# A minibinder against a protostome beta-ketoacyl-ACP reductase

A cysteine at the end of a helix, next to an open strand edge, marked the site on this mitochondrial/plastidial beta-ketoacyl-ACP reductase from Protostomia. The binder was an 83-residue miniprotein. Nothing was measured in the lab: all structures and binding effects were computed.

Target sequence: MLRSGRALPEGGAAIVNISSIVGKSGWSNAGAYAASKAGVIALTKTVAQELAHCGIRCNAVLPGWTETPMTQVTRDECRAMVASMTPLKRSAQPREIAEAVKFLCLPAASSFVTGAVMEVSGGLFM

Starting binder: QSIRMRLVAEGRLDDLAVIEDALEEHPAAPPVGDAVPVLPVIAYRDPDGDPDNPKLLLYKARVSPGAARPYRDRVLEILAEHR

Predicted complex (target, then binder):
Amino acid sequence: MLRSGRALPEGGAAIVNISSIVGKSGWSNAGAYAASKAGVIALTKTVAQELAHCGIRCNAVLPGWTETPMTQVTRDECRAMVASMTPLKRSAQPREIAEAVKFLCLPAASSFVTGAVMEVSGGLFM
Amino acid sequence: QSIRMRLVAEGRLDDLAVIEDALEEHPAAPPVGDAVPVLPVIAYRDPDGDPDNPKLLLYKARVSPGAARPYRDRVLEILAEHR
């Protein structure tokens, strides 16, 4: 029996699902997208509960605005809107989101974190 | 119904470019029917490697309400294949 005091310490794993802050907050004119991202949150919590006995953690990261090559060339109005709505006054760099994912994947940092919904949004929609 | 999970990248936790590249993929795709798009990053221990530098698998998946158990089961299969 895998659980005789030897549950999967060598097989330990972490899952991070990337959702969006919009899945928690909603956003005008984005209902299907928001509902889809809310579903990721619920799925994350479900998997966290079901797989905890296997030594598997499951968490979600909820980005807000993130800089991509496409957003950098689109419009200055979009940047001004982001600054007005986001307490940290800018979009995240992809690396800033990746570091949050790394934290949730690293056993030494987050071994007791499962079922969590981590906003990495600069305070957007908090 | 069946689950569709596609491996799109693999690497190690200390190589953040793998995660950064996945994040540049636009999340604006709407649900198709009742399927929820999921972008799992799966980290697992390399038994011969540094426990603080697990291996990474990044998938694109769509999960319908009838496929939630298959999603969990598929993740377990993936992890079993990589032990």

In the starting model, binder L39, V41 and A43 on strand 2 formed backbone hydrogen bonds with target I18, V16 and A14, and A43 also rested against that cysteine, target C105. Binder helix 1 and the loop before it lay along target P94 to L106. Binder helix 2 covered target L43, V47, E50 and L51. Each round applied its changes to the current lead, initially the starting binder.

## The cysteine and the flanking helices

Round 1 made A43F+P51F, and the predicted loss was large. F43 kept the backbone bond to target A14 and the contact with C105, while adding packing against A14 and P107. Binder P51 had only grazed target P107, and F51 found no lasting partner. A ring may be too bulky beside the paired strands, although removing the loop proline could also have mattered.

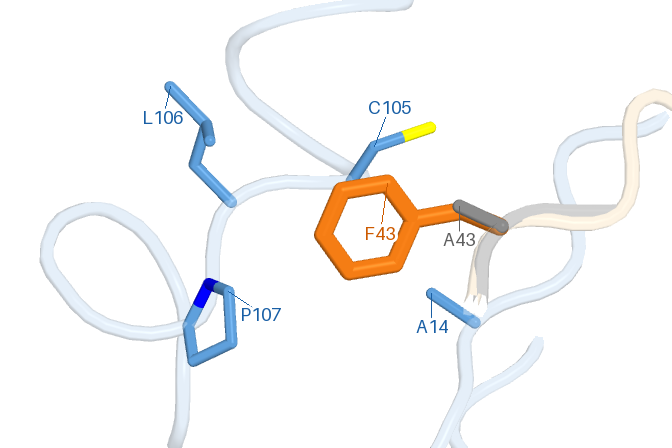
A43F near target A14, C105, L106 and P107, with the old side chain in gray, the new one in orange and target residues in blue. Only one of the repeated predictions is pictured each time, with dashes for its possible hydrogen bonds; a bond that most other predictions lack is treated as absent in the text.

In round 2, L23E+E24A+R72N+L76F was predicted to bind worse than the current lead. Binder L23 had touched target I18, P94 and I97, whereas glutamate reached only I97, and A24 nearly let go of target P69. N72 replaced the salt bridge to target E50 with a hydrogen bond. F76 spread beyond target L51 to S4, C54 and I56, while binder L79 lost I56. Placing a charge on a nonpolar patch and giving up an ion pair were both plausible costs.

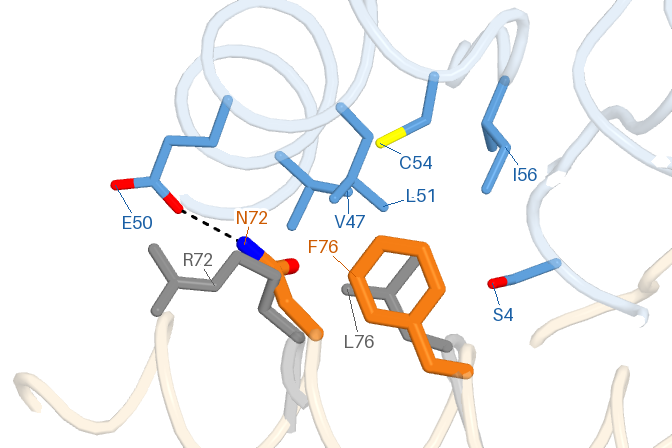
L76F and R72N with target S4, V47, E50, L51, C54 and I56.

L23E+P27Y+R45H+Y71W, in round 3, came out behind in the prediction. E23 again lacked the leucine's contacts with target I18 and P94. W71 stayed on target L43 and V47 without the tyrosine's hydrogen bond to N17, and H45 traded target E10 for P107. Y27 gained hydrogen bonds to the target backbone at G64 and T66. The recurrence of L23E cast suspicion on it, but it was never tested alone.

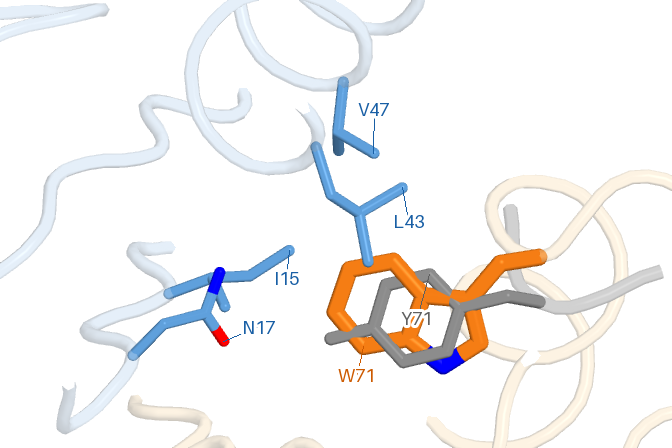
Y71W among target I15, N17, L43 and V47.

Round 4 introduced L13E+P27M+Y44D+R83M, which was computed to be unfavorable. Binder L13 had nestled against target K102, C105 and L106, but glutamate held none of them, despite the nearby lysine. M27 picked up target P63 and T66, M83 added target A13 to its contact with L8, and D44 remained peripheral. The new methionine contacts may have been a poor exchange for the leucine's hydrophobic packing.

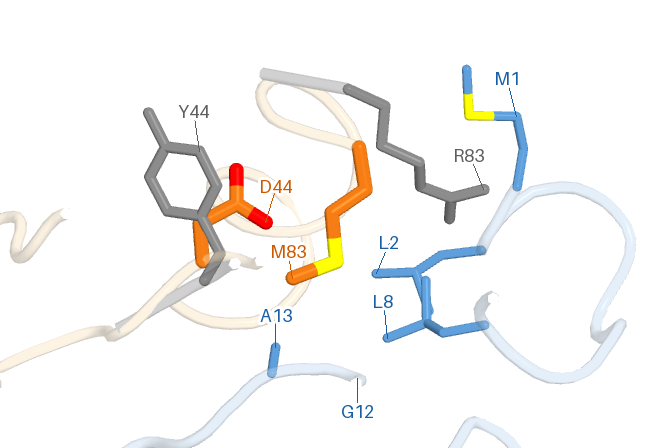
R83M and Y44D beside target M1, L2, L8, G12 and A13.

For P27V+A28F+A43R+L76W, round 5, the predicted effect was negative. R43 retained the strand pairing and added hydrogen bonds to the target backbone at G11, G12 and C105, but brought its charge close to target R57. V27 made a backbone hydrogen bond with target Y33, F28 reached target T71, and W76 left target L51 for L2, L8, C54 and I56. Binder R83 also approached target R6, so repulsion between like charges may have offset the added contacts.

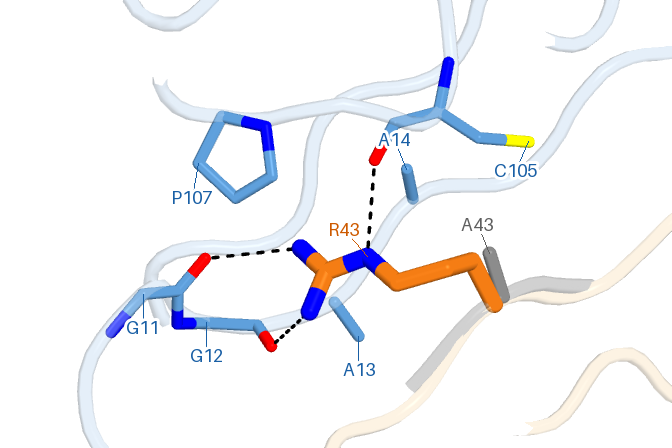
A43R alongside target G11 through A14, C105 and P107.

## The paired strand and its surroundings

Round 6 combined E20D+V38T+V41A+D52S and fell far behind in the prediction. The binder shifted on the target. V41 had bonded to the backbone of target V16 and packed against V101, and alanine did neither. T38 lost target N17, D20 kept target P94 but not R95, and S52 stayed at the margin. Valine favors strands and supplies nonpolar bulk, so its removal at position 41 was a likely contributor.

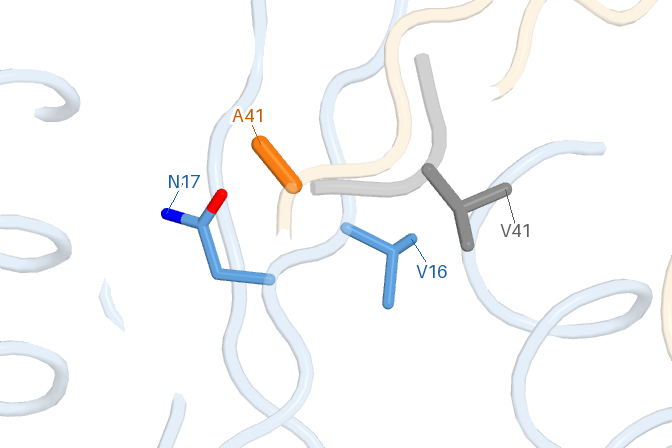
V41A near target V16 and N17, with the old binder superimposed on the new pose.

With V36A+A43R+Y44M+R45Q in round 7, the design was predicted to bind much worse. It could not be placed reliably on the target, leaving its contacts unknown. In the current lead, binder V36 had touched target S36, A43 had paired with target A14, and R45 had lain against target E10. Replacing three consecutive residues at the end of the strand may have disturbed the pairing.

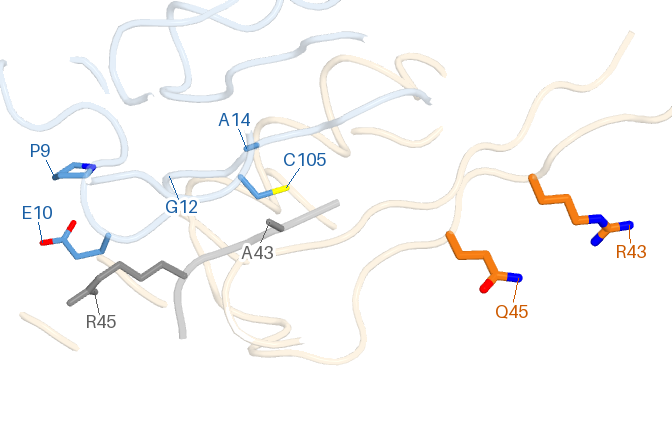
R45Q and A43R overlaid on the earlier design's pose, with target P9, E10, G12, A14 and C105.

Round 8, V41N+L79K, gave a large predicted loss. Here too the binding geometry was too uncertain to interpret. Both changes put polar groups where nonpolar side chains had met the target, with binder V41 on target V101 and binder L79 on target A13 and I56. Burying an amide or a charge without a partner is generally costly, and either could have been responsible.

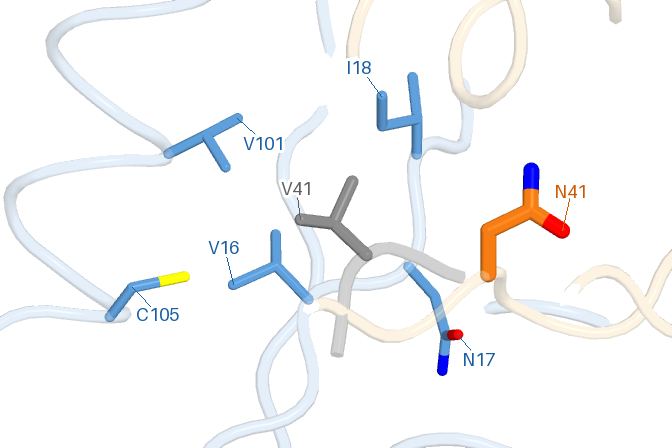
V41N overlaid on the earlier design's pose, with target V16, N17, I18, V101 and C105.

L16I+P31S in round 9 left predicted binding about the same, and was not carried forward. Binder L16 had spanned target A98, E99 and K102, while isoleucine touched only A98. S31 gave up the proline's contact with target A32. These particular contacts therefore seemed to contribute little.

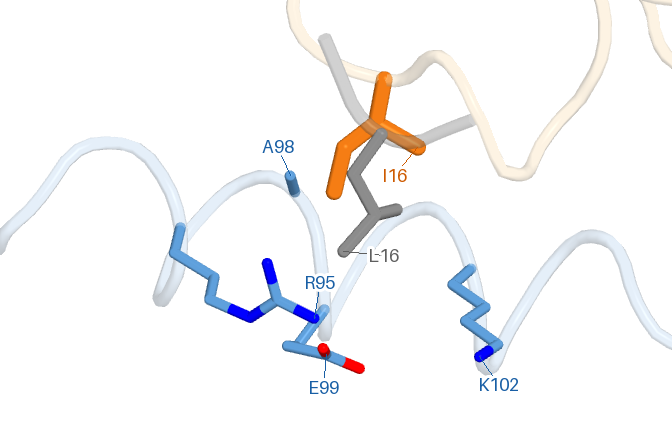
L16I facing target R95, A98, E99 and K102.

Round 10 tried I42R+R45W, which was computed to be strongly unfavorable. Position 42 made only glancing contact before and after, and W45 lay on target A13 where the arginine had met E10. The binder moved, bringing its P30 and P31 onto target Y33, and the unchanged V41 lost both target V16 and V101. Changes along the strand could apparently pull a neighbor out of its pairing.

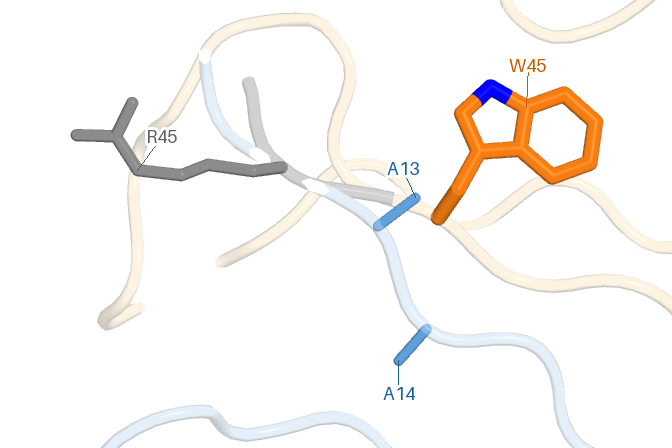
R45W near target A13 and A14, with the old binder superimposed on the new pose.

## Where the helices and strand meet the target

In round 11, E24D+P40A came out ahead in the prediction and became the current lead. D24 rested on target P69 just as glutamate had, A40 only skimmed the target strand as proline had, and binder V38 lost its contact with target N17. The contacts did not explain the gain. Proline fits poorly in most strands, so alanine may have eased the backbone between binder L39 and V41, but the two changes were not separated.

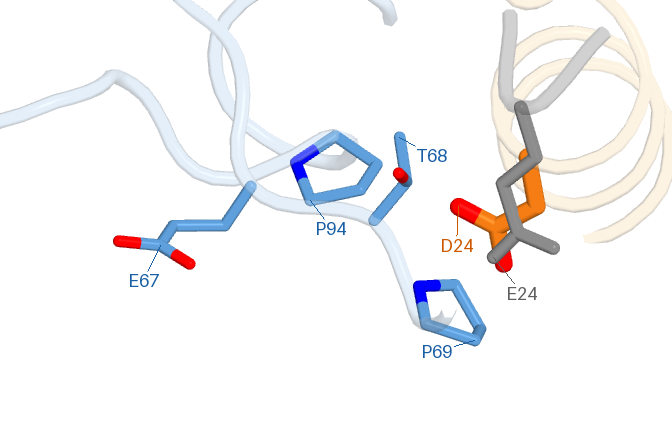
E24D next to target E67, T68, P69 and P94.

Round 12 added Y44E+R72F to that lead, with a strongly negative predicted effect. No dependable model of the complex emerged. Binder R72 had formed a salt bridge with target E50, which phenylalanine cannot do. Binder Y44 had hardly met target G12 and A13, so any cost of glutamate there may have arisen within the binder's own sheet.

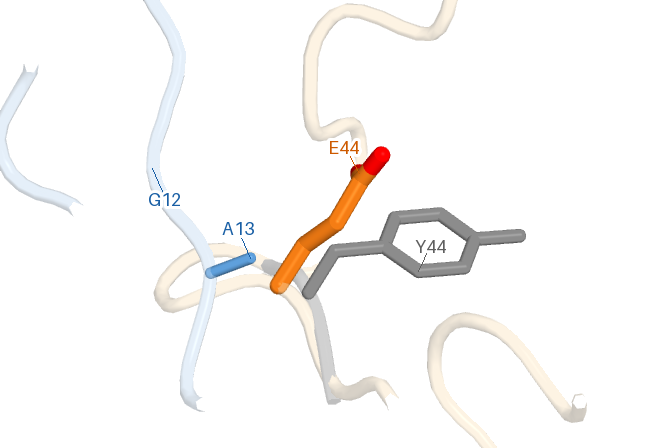
Y44E beside target G12 and A13.

L13G+D24G+A43M+A68I, round 13, was predicted to bind far worse. The glycines gave up the packing of binder L13 on target K102, C105 and L106, and of binder D24 on target P69. M43 kept the alanine's contacts and I68 settled on target L43, but the current lead's salt bridge from binder E20 to target R95 disappeared. Glycine both removes a side chain and loosens the backbone, which may have unsettled helix 1.

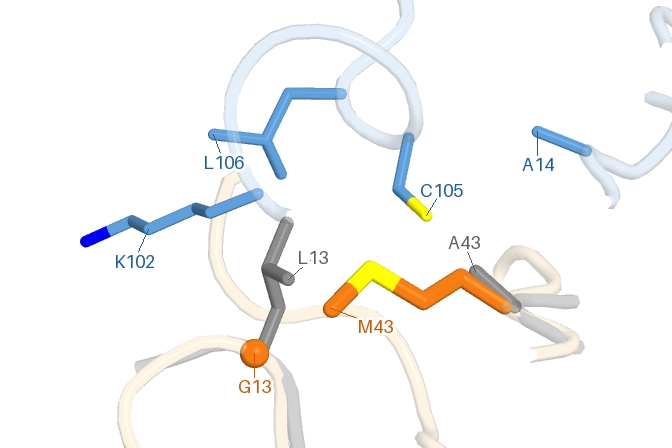
A43M and L13G with target A14, K102, C105 and L106.

Round 14 paired I19A+L39Q for a predicted loss. Both positions kept their partners: A19 touched target A98 and V101, and Q39 still bonded to and packed against target I18. Nearby, binder L13 lost target C105, and binder L16 and E20 lost interactions with target R95, although binder E25 gained a salt bridge to target K37. Smaller or more polar side chains probably covered this hydrophobic surface less well.

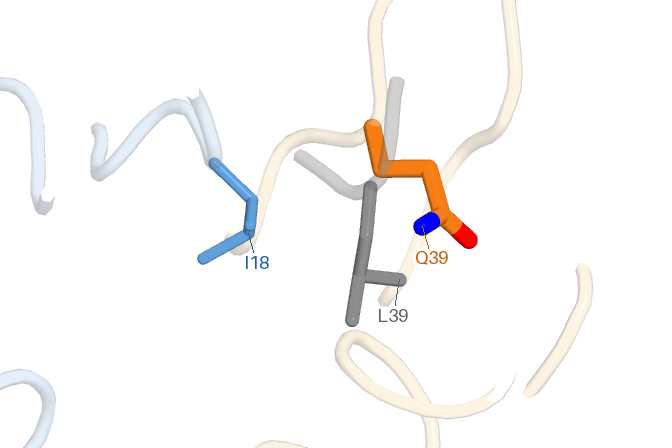
L39Q against target I18.

Round 15 brought P27A+K60N+S64P+Y71F, a predicted gain, and this design became the current lead. F71 gave up the hydrogen bond to target N17 and packed against both L43 and V47, where the previous lead's tyrosine had packed only on L43. A27 brushed target T68, N60 and P64 made no persistent target contact, and binder L23 regained target I18. A wholly nonpolar ring may suit the patch under position 71, though the other changes could have helped through the binder's fold.

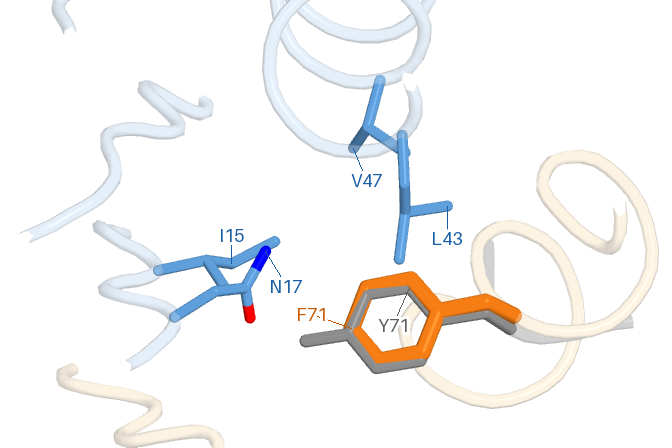
Y71F among target I15, N17, L43 and V47.

In round 16, D24E+A40T+P47D+E77R came out about level in the prediction, so the current lead stood. E24 touched target P94 as well as P69, and T40 gained a hydrogen bond to target N17. Neither D47 nor R77 engaged the target. The tolerated return to glutamate hinted that removing P40 had mattered more in round 11, although offsetting effects could not be excluded.

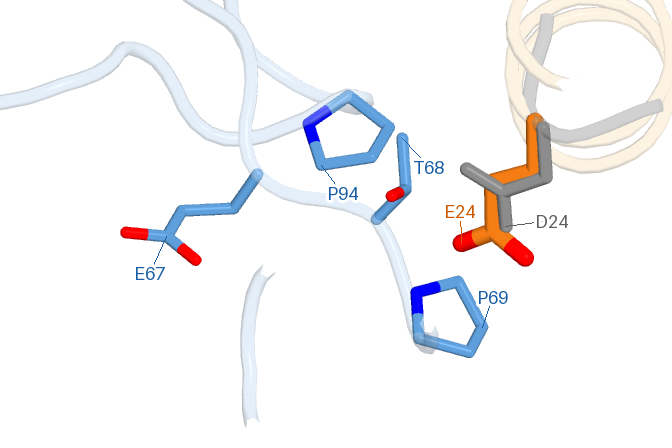
D24E next to target E67, T68, P69 and P94.

## The interface as a whole

The best design came from round 15 and carried E24D+P27A+P40A+K60N+S64P+Y71F. It was predicted to bind far better than the starting binder, and its interface was modelled with confidence.

Final binder: QSIRMRLVAEGRLDDLAVIEDALDEHAAAPPVGDAVPVLAVIAYRDPDGDPDNPKLLLYNARVPPGAARPFRDRVLEILAEHR

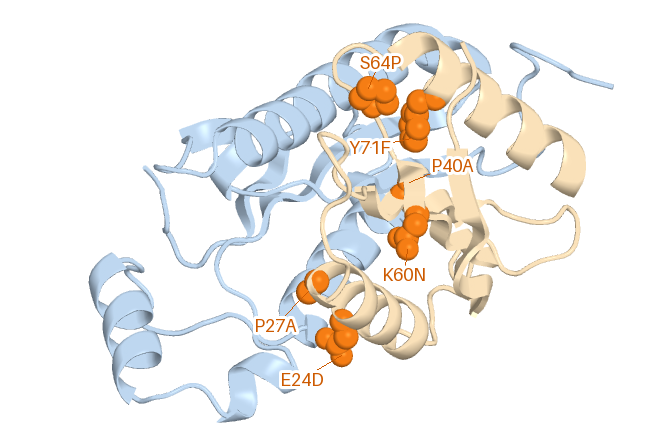
The final complex, with the target in pale blue, the binder in pale orange and side chains that differ from the start as orange spheres.

Because every round combined changes, the preferences at single positions remained inferences. The predictions favored a binder strand paired with target A14, V16 and I18, carrying nonpolar L39 and V41, a small alanine at 43 beside the cysteine, and alanine or threonine in place of proline at 40. On one flank, they favored aliphatic binder L13, I19 and L23 along target I97 to L106, with binder E20 meeting target R95 and either acidic residue at binder position 24. On the other, they favored binder F71 on target L43 and V47, binder R72 paired with target E50, and aliphatic binder V75, L76 and L79 over target I15, L51 and I56.

The predictions went against designs that put charge on binder positions 13, 23 or 79, shrank V41 or made it polar, enlarged A43 or L76, or replaced Y44, R45 or R72. Extra contacts at the rim repeatedly failed to make up for such changes, and the favored designs kept the strand pairing and both hydrophobic flanks intact.